# Substitutions in a minibinder against a Campylobacterales hydrolase

Target, a hydrolase from Campylobacterales (possibly a single domain of it): MKRTLFLLICASFLFISCASTQKKQISAPKKLYTKLKYQNTNISTALLHYFNTHRDISYKLGGNTNKVQDCSSFVQKAFKQSLNISLPRTTYYQAKRGFFINKKDLQTGDLVFFKPSKKYRHVGIYLKNKKFMHISSSKGVIISSLNNVFWAKYYWKSKRVIPINTK

Starting design, a 74-residue minibinder: EDDKANRKAFLEALMGLADKHPDDPKVMHLLMAYGEALEKGEVPIEEVRRDIEEKFTPEQRKEFEELYEEKLKK

Here is the predicted structure of the unmutated complex.
């Protein structure tokens, strides 16, 4: 009934949507519609699957193993394992990758950056509805809200590093 | 359970202290550890206060309490 159930429910919903699009007896080949729909669904499904299967990773500053990670290592490994996209190791260089995205235009897979001070940076992966996944020093792998008072105060910028919907 | 207004005031005081001491890792580390949990009510205020008393200087603790009292005046 837990997070695994949510993942299965989301997958079932996606199959229902795919079934709806199969009524294209008119012209377009079924494969093309399925490819386009699954491309967007694959990003969200892959990231949510990664979140739900990696909840037991421990936080450590500088951590870079499958079981011990920091914020930028979590993002780097999530993108590599879920989307086969290579990102730099550090938050500093991740914040330089891709395109600037206004907060109001965030899409699933955009990187959200926080800068509480000159020496402290944090990064997460935007999901939807003002929510992002990341690894927290106190809670491990979690989903947090951009509307949370703390995250809203220290929000810095966002970057789009997935070119699927633009090119 | 601490009420929502007290949790918000406490968090805002801690954020205010961090703004006054942006290079002090103690304040920022505590804020990163407890910030969201305070807002959500997932950690008691007294647990965080105990950490403040253990890790902050007397001047920072006094400054925090003044900020907290200011935020409570609603």

The site combines a helical stretch of the target, including Val149, Phe150, Trp151, Lys153 and Tyr154, with nearby strands and loops. Residues numbered above 100 belong to the target throughout, and all substitutions are in the binder.

From the binder's first helix, Leu11 and Met15 lie against Val149, Met15 also reaches Lys153 and Tyr154, and Asp19 forms a salt bridge with Lys153. From its second helix, Met28, His29, Leu31 and Met32 meet a largely aromatic surface, while Ala33, Glu36 and Glu39 make hydrogen bonds. Loop residue Glu42 pairs with the target's Lys139.

All structures and binding effects described here come from computation, not from experiment. Each step modifies the template, meaning the best design so far, and is compared with it.

## Step 1: positions 29, 33 and 37

With p.His29Val, p.Ala33Gln and p.Ala37Gln, predicted binding is essentially unchanged. All three sit in the second helix. His29 rests against the target's Tyr120, which the shorter valine only grazes. Gln33 keeps the backbone hydrogen bond to Ser138 and adds packing there, and Gln37 leans on Lys139, which alanine hardly reached. The gains and the loss may cancel, or each may matter little. The starting design remains the template.

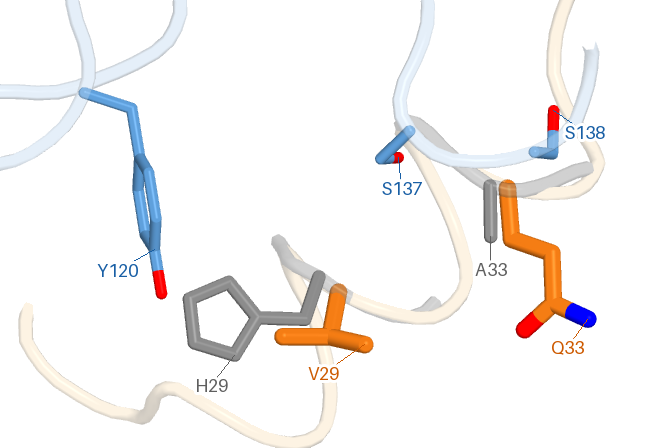
Close-up of p.Ala33Gln and p.His29Val near Tyr120, Ser137 and Ser138, with old side chains in gray, new ones in orange and target residues in blue. Each close-up shows one of several predicted models, with close polar atoms joined by dashes; some don't hold up in repeat predictions, and the text doesn't count them.

## Step 2: position 33

The single substitution p.Ala33Arg outperforms the template in silico. Arginine retains the backbone hydrogen bond to the target's Ser138, and its long side chain now lies against that residue. Elsewhere, binder Pro22 gains a backbone hydrogen bond to Ser117, while Glu36 loses its packing against Ser144 but still hydrogen-bonds to it. Glutamine made similar contacts in step 1 without a net gain, so a small shift of the whole binder may contribute. Arg33 is carried forward.

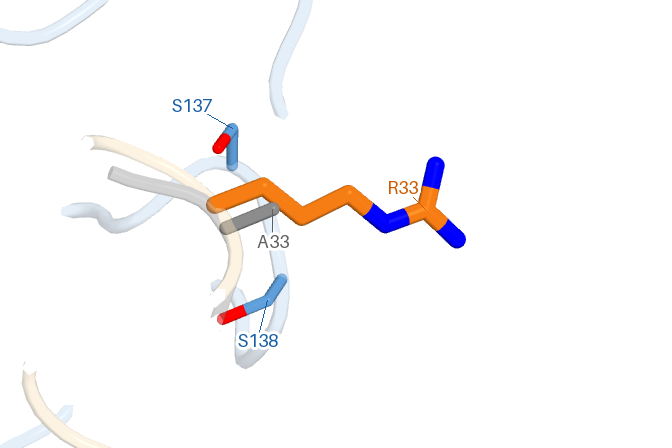
The substitution p.Ala33Arg beside target Ser137 and Ser138.

## Step 3: positions 29 and 39

Combining p.His29Tyr with p.Glu39Tyr is expected to reduce affinity. In the template, His29 has only marginal contact with the target's Tyr120, while Glu39 lies against Asn148 and Val149, hydrogen-bonding to the former and to the backbone of the latter. The variant cannot be placed reliably on the target, so its contacts are unknown. A bulky ring may fit poorly at either position, and neither substitution is kept.

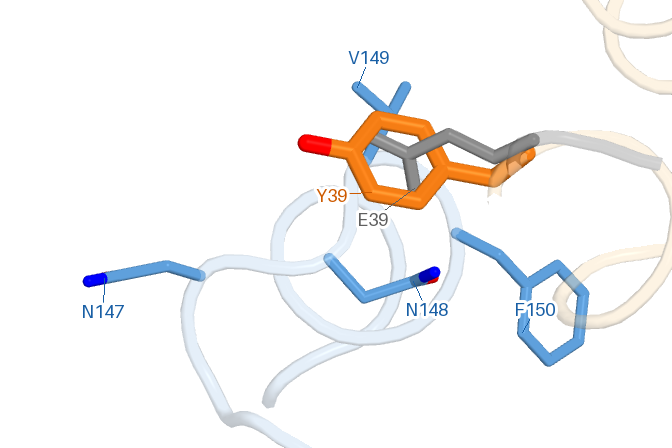
The substitution p.Glu39Tyr, with the variant laid onto the earlier design's pose, near target Asn148, Val149 and Phe150.

## Step 4: positions 23, 36 and 40

The set p.Asp23Glu, p.Glu36Ile and p.Lys40Arg comes out far behind in the prediction. Two of these preserve charge, at loop residue Asp23, which contacts the target's Lys119, and at Lys40, which skims Ile143 and Asn148. Isoleucine, however, cannot make the hydrogen bonds from Glu36 to Ser144 and Trp151. That is the likeliest cause, although it is not isolated and the variant has no dependable bound structure. The template stands.

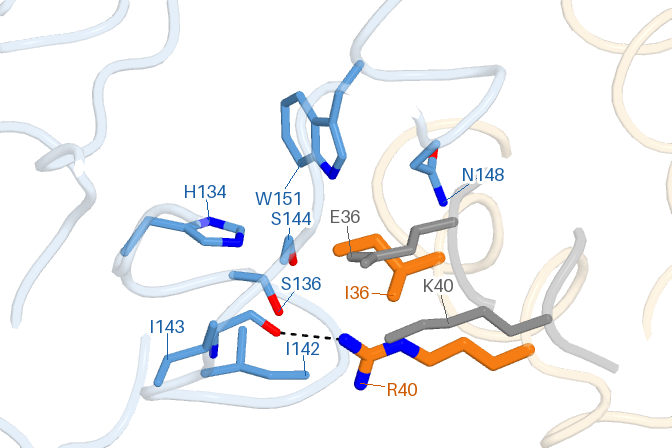
The substitutions p.Glu36Ile and p.Lys40Arg near target Ile143, Ser144, Asn148 and Trp151.

## Step 5: positions 28 and 31

After p.Met28Leu and p.Leu31Ile, predicted affinity decreases sharply. Met28 normally lies against the target's Pro116 and Tyr120, and Leu31 against Phe150 and Tyr154. The variant's placement is uncertain. Both replacements are hydrophobic, which suggests that shape matters here: leucine is shorter and less flexible than methionine, and isoleucine branches closer to the backbone than leucine. Their effects cannot be separated, and both are dropped.

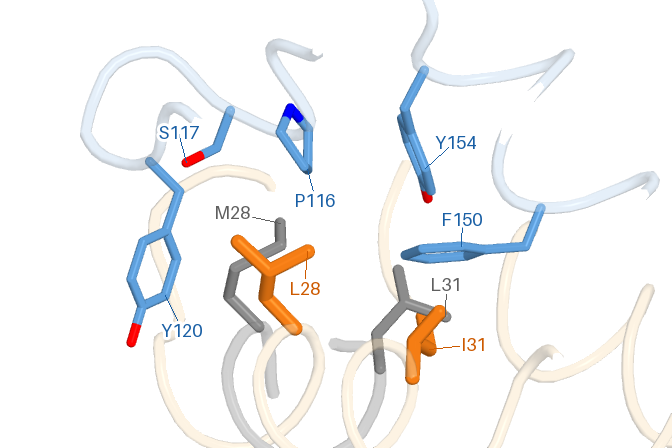
The substitutions p.Met28Leu and p.Leu31Ile facing target Pro116, Tyr120, Phe150 and Tyr154.

## Step 6: position 15

On its own, p.Met15Phe underperforms by a wide margin in silico. Met15, in the first helix, contacts the target's Lys153 and Tyr154 in this template, and the variant yields no trustworthy complex. A rigid ring may be harder to accommodate than flexible methionine with the binder's present side chains around it, but no contacts are available to confirm this. The template keeps Met15.

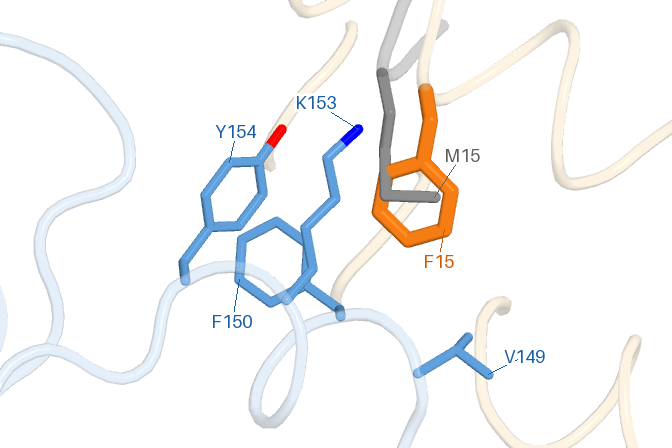
The substitution p.Met15Phe beside target Val149, Phe150, Lys153 and Tyr154.

## Step 7: position 31

Predicted binding is reduced by p.Leu31Ala. Leucine spans the target's Phe150 and Tyr154, whereas alanine only brushes Phe150. Binder Met32 also loses its contact with His122. The first helix picks up contacts, Leu11 with Val149 and Met15 with Val149 and Phe150, but these apparently do not compensate. Leucine probably fills a hydrophobic space beside the two rings that a methyl group leaves open. Leu31 stays.

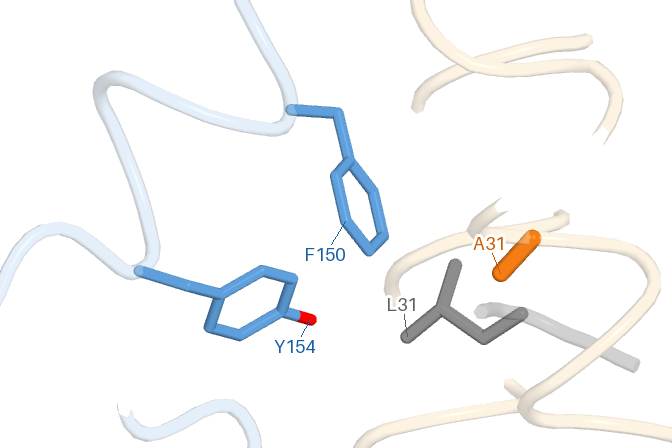
The substitution p.Leu31Ala next to target Phe150 and Tyr154.

## Step 8: positions 12 and 39

With p.Glu12Tyr and p.Glu39Ala, predicted affinity increases greatly. Glu12, in the first helix, has no lasting contact with the target, while tyrosine reaches Val149. Ala39 gives up the glutamate's hydrogen bonds and retains only faint contact with Asn148 and Val149. Binder Arg33 also loses its packing against Ser138.

The hydrogen bonds from position 39 are evidently dispensable in this combination. Covering nonpolar Val149 with a ring may help, as may removing a carboxylate that is costly to strip of water. Neither substitution is tested alone, and both enter the template.

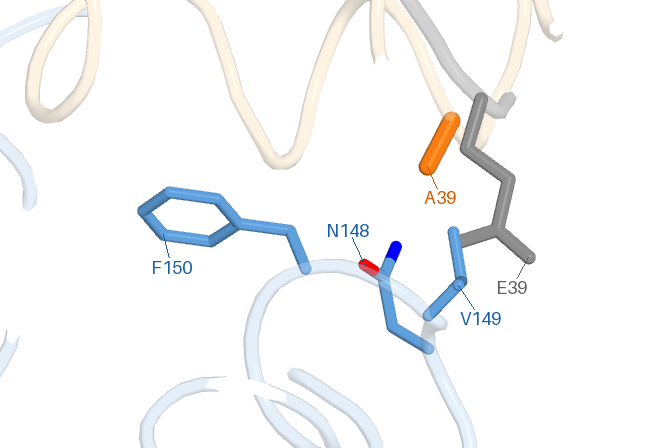
The substitution p.Glu39Ala near target Asn148, Val149 and Phe150.

## Step 9: positions 28, 31 and 36

Together, p.Met28Arg, p.Leu31Ala and p.Glu36Ser fall far behind the template in the prediction. No reliable binding geometry emerges. Arginine puts a charge where methionine met the target's Pro116 and Tyr120, and alanine repeats the unfavorable truncation of step 7. Serine is polar but probably too short to reach Ser144 and Trp151 as Glu36 does. Any of these could contribute, and none is retained.

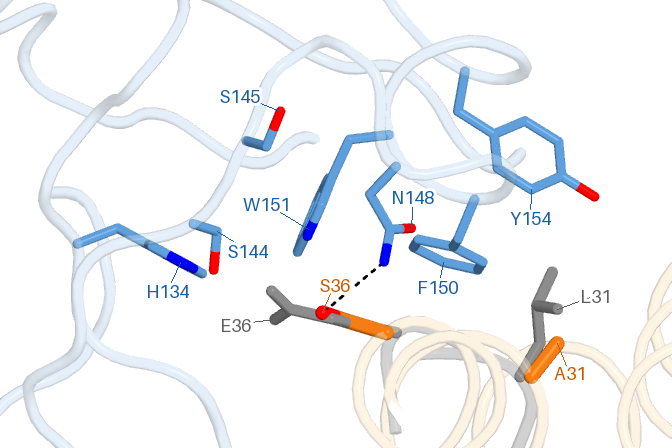
The substitutions p.Glu36Ser and p.Leu31Ala near target Ser144, Phe150, Trp151 and Tyr154.

## Step 10: positions 18, 31 and 36

The combination p.Ala18Ser, p.Leu31Phe and p.Glu36Asp is expected to reduce affinity severely. Ala18, in the first helix, sits just at the edge of the target's Tyr154. Phenylalanine at 31 may crowd Phe150 and Tyr154, and aspartate keeps the charge of Glu36 with one methylene less to reach Ser144 and Trp151. These remain inferences, since the variant's position on the target is unresolved. The template is unchanged.

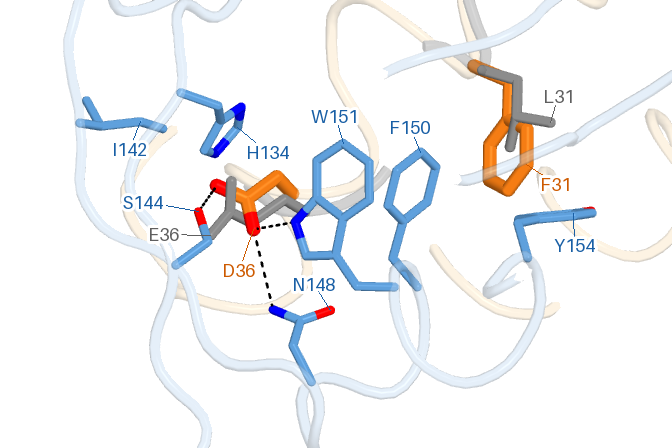
The substitutions p.Glu36Asp and p.Leu31Phe near target Ser144, Phe150, Trp151 and Tyr154.

## Step 11: position 36

Introduced alone, p.Glu36Leu causes a large decrease in predicted affinity. Glutamate lies against the target's Asn148 and Trp151 and hydrogen-bonds to Ser144 and Trp151. Leucine offers similar bulk without a hydrogen-bond acceptor, and the variant finds no convincing bound arrangement. This isolates the importance of Glu36, most plausibly as a partner for the serine hydroxyl and the indole NH. Glu36 is kept.

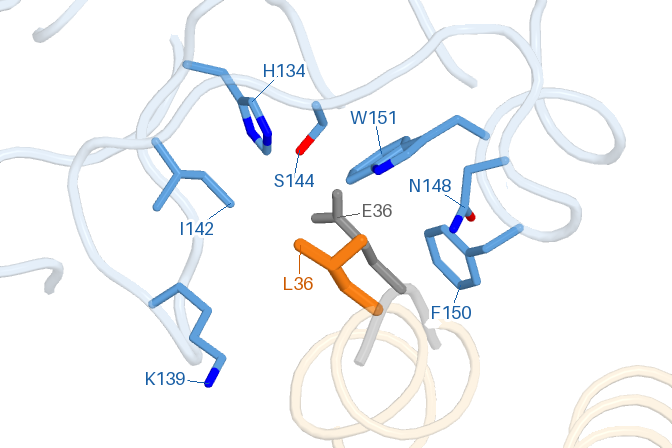
The substitution p.Glu36Leu among target His134, Ser144, Asn148 and Trp151.

## Step 12: positions 15, 31 and 35

A variant carrying p.Met15Tyr, p.Leu31Phe and p.Gly35Asp strongly underperforms in silico. In the template, Met15 contacts the target's Lys153, Leu31 meets Phe150 and Tyr154, and Gly35 lies just within reach of Phe150. All three replacements add bulk, and aspartate would bring a charge close to a nonpolar ring. Crowding is plausible, but the modelled complex is too uncertain to show it. All three are discarded.

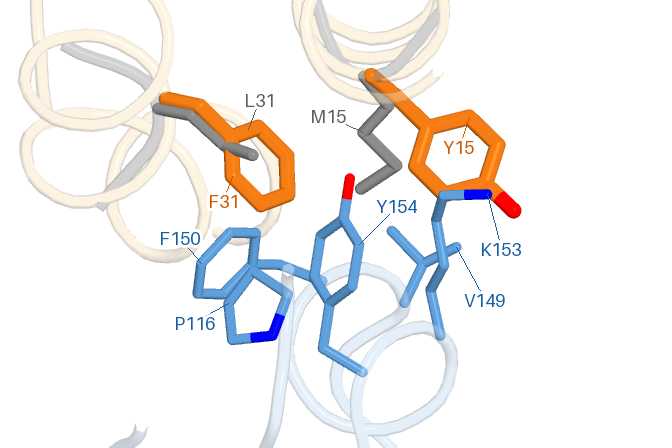
The substitutions p.Leu31Phe and p.Met15Tyr, with the variant laid onto the earlier design's pose, near target Phe150, Lys153 and Tyr154.

## Step 13: positions 8, 15 and 37

With p.Lys8Met, p.Met15Phe and p.Ala37Pro, predicted binding is improved. Where Met15 reached only the target's Lys153, Phe15 lies against Phe150, Lys153 and Tyr154. Met8 and Pro37, at positions that had no persistent contact, lightly touch Val149 and Ser138, respectively. The binder loses the contacts of Tyr12 with Val149 and Met28 with Pro116, along with the salt bridge from Asp19 to Lys153.

Aromatic packing by Phe15 is an appealing explanation, yet the same substitution was strongly unfavorable in step 6. This variant differs from that one at positions 8, 12, 37 and 39, so the ring's effect appears to depend on context. Proline, which usually disturbs a helix, might alter the fit as well. All three are carried forward.

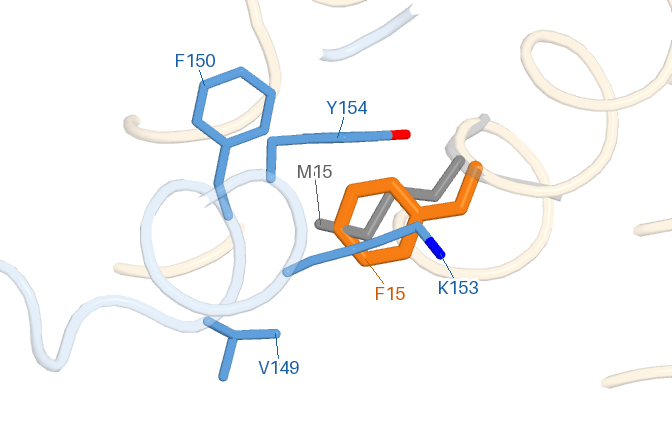
The substitution p.Met15Phe with target Val149, Phe150, Lys153 and Tyr154.

## Step 14: positions 4, 7 and 42

The substitutions p.Lys4Arg, p.Arg7Leu and p.Glu42Asp leave predicted affinity about the same. Positions 4 and 7, early in the first helix, make no sustained target contact before or after. Asp42 loses the glutamate's slight contact with the target's Lys139, and binder Leu11 gains one with Val149. The changes seem too peripheral to matter, and the template stays as it is.

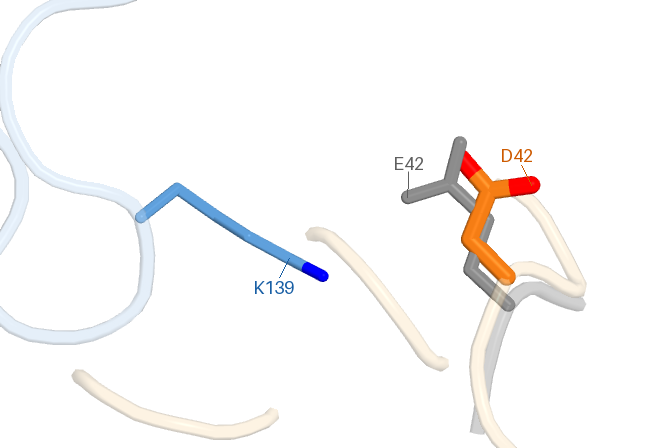
The substitution p.Glu42Asp near target Lys139.

## Step 15: positions 40 and 42

Pairing p.Lys40Leu with p.Glu42Asp gives no appreciable change in predicted binding. Leucine, like lysine, only skims the target's Asn148. This time Asp42 contacts Lys139 and forms a salt bridge with it, while binder Met32 loses contact with Trp151. That loss may offset the gain, or a salt bridge from a loop may simply be worth little. Neither substitution is adopted.

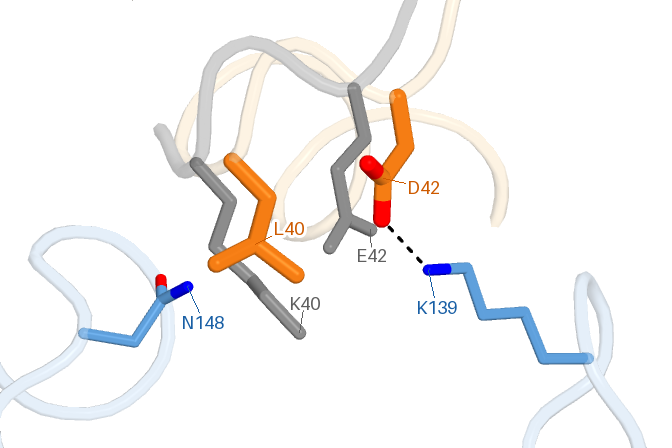
The substitutions p.Glu42Asp and p.Lys40Leu near target Lys139 and Asn148.

## Step 16: positions 33 and 36

With p.Arg33His and p.Glu36Met, the design comes out behind in the prediction. Arg33 rests against the target's Ser138 in this template, whereas histidine contacts and hydrogen-bonds to both Ser137 and Ser138. Met36 lies against Phe150 and Trp151 but cannot keep the hydrogen bonds to Ser144 and Trp151. Binder Glu42 gains a salt bridge with Lys139, while Asp23 loses contact with Lys119 and Met32 with Trp151. Given step 11, losing Glu36 probably outweighs the new interactions. The template is retained.

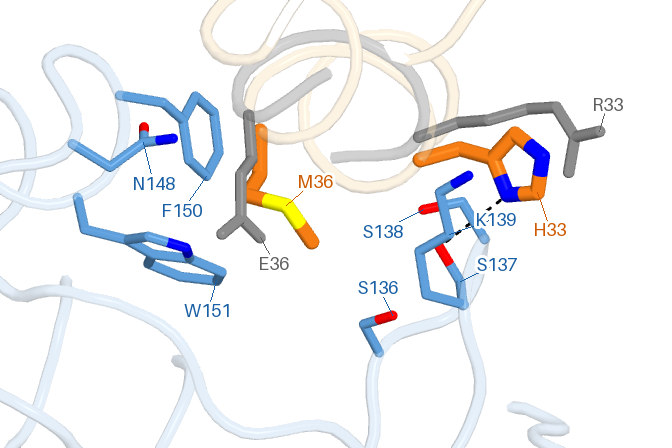
The substitutions p.Glu36Met and p.Arg33His near target Ser137, Ser138, Phe150 and Trp151.

## Step 17: positions 23 and 36

For p.Asp23Asn with p.Glu36Trp, predicted binding is greatly reduced. Neutral Asn23 keeps only a trace of the aspartate's contact with the target's Lys119. Trp36 spreads across Ser136, Lys139, Ile142, Phe150 and Trp151 and makes a backbone hydrogen bond to Asn148, but the bonds to Ser144 and Trp151 are gone. Broader contact apparently cannot replace that polar pairing, although Asn23 may share the responsibility. Neither is kept.

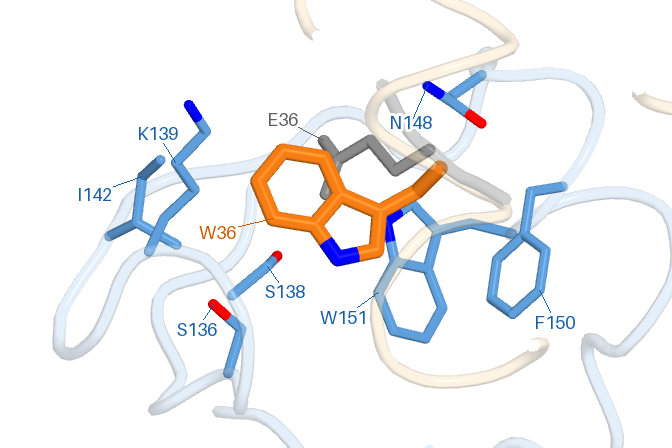
The substitution p.Glu36Trp among target Ser136, Lys139, Ile142, Phe150 and Trp151.

## The resulting design

The best design overall comes from step 13: EDDKANRMAFLYALFGLADKHPDDPKVMHLLMRYGEPLAKGEVPIEEVRRDIEEKFTPEQRKEFEELYEEKLKK

It carries p.Lys8Met, p.Glu12Tyr, p.Met15Phe, p.Ala33Arg, p.Ala37Pro and p.Glu39Ala. It far outperforms the starting design in silico, and its interface is predicted with confidence.

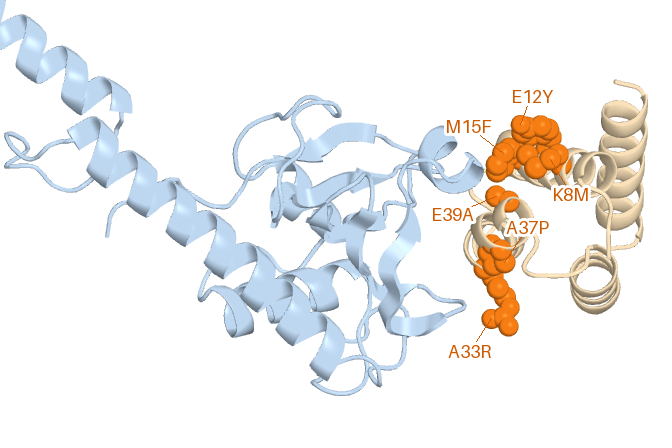
The whole final complex, with the target in pale blue, the binder in pale orange and side chains that differ from the start as orange spheres.

## What this target wants from a binder

The predictions favor a close hydrophobic fit around the target's aromatic residues. Binder Leu31 meets Phe150 and Tyr154, Met32 covers Pro116, His122, Phe150 and Trp151, and Met28 rests on Tyr120. Alanine at 31 is unfavorable by itself, and other replacements at 28 and 31 appear only in combinations that fall far behind. Met32 is never varied, so its role is inferred from contacts. Phe15 extends this surface to Lys153, but is favored only alongside the other substitutions.

Beside that patch, the predictions favor glutamate at 36, hydrogen-bonded to the target's Ser144 and Trp151. Every variant replacing it underperforms, whether the new side chain is shorter, hydrophobic or aromatic.

Around the edge, they favor arginine at 33 next to the target's Ser138, and tyrosine at 12 together with alanine at 39. Binder Pro22 and Asp23 add loop contacts with Ser117 and Lys119, while the substitutions tried at 4, 7 and 42 make little difference. The computed results argue against reshaping Leu31, removing Glu36, or trading that glutamate's hydrogen bonds for more contact area.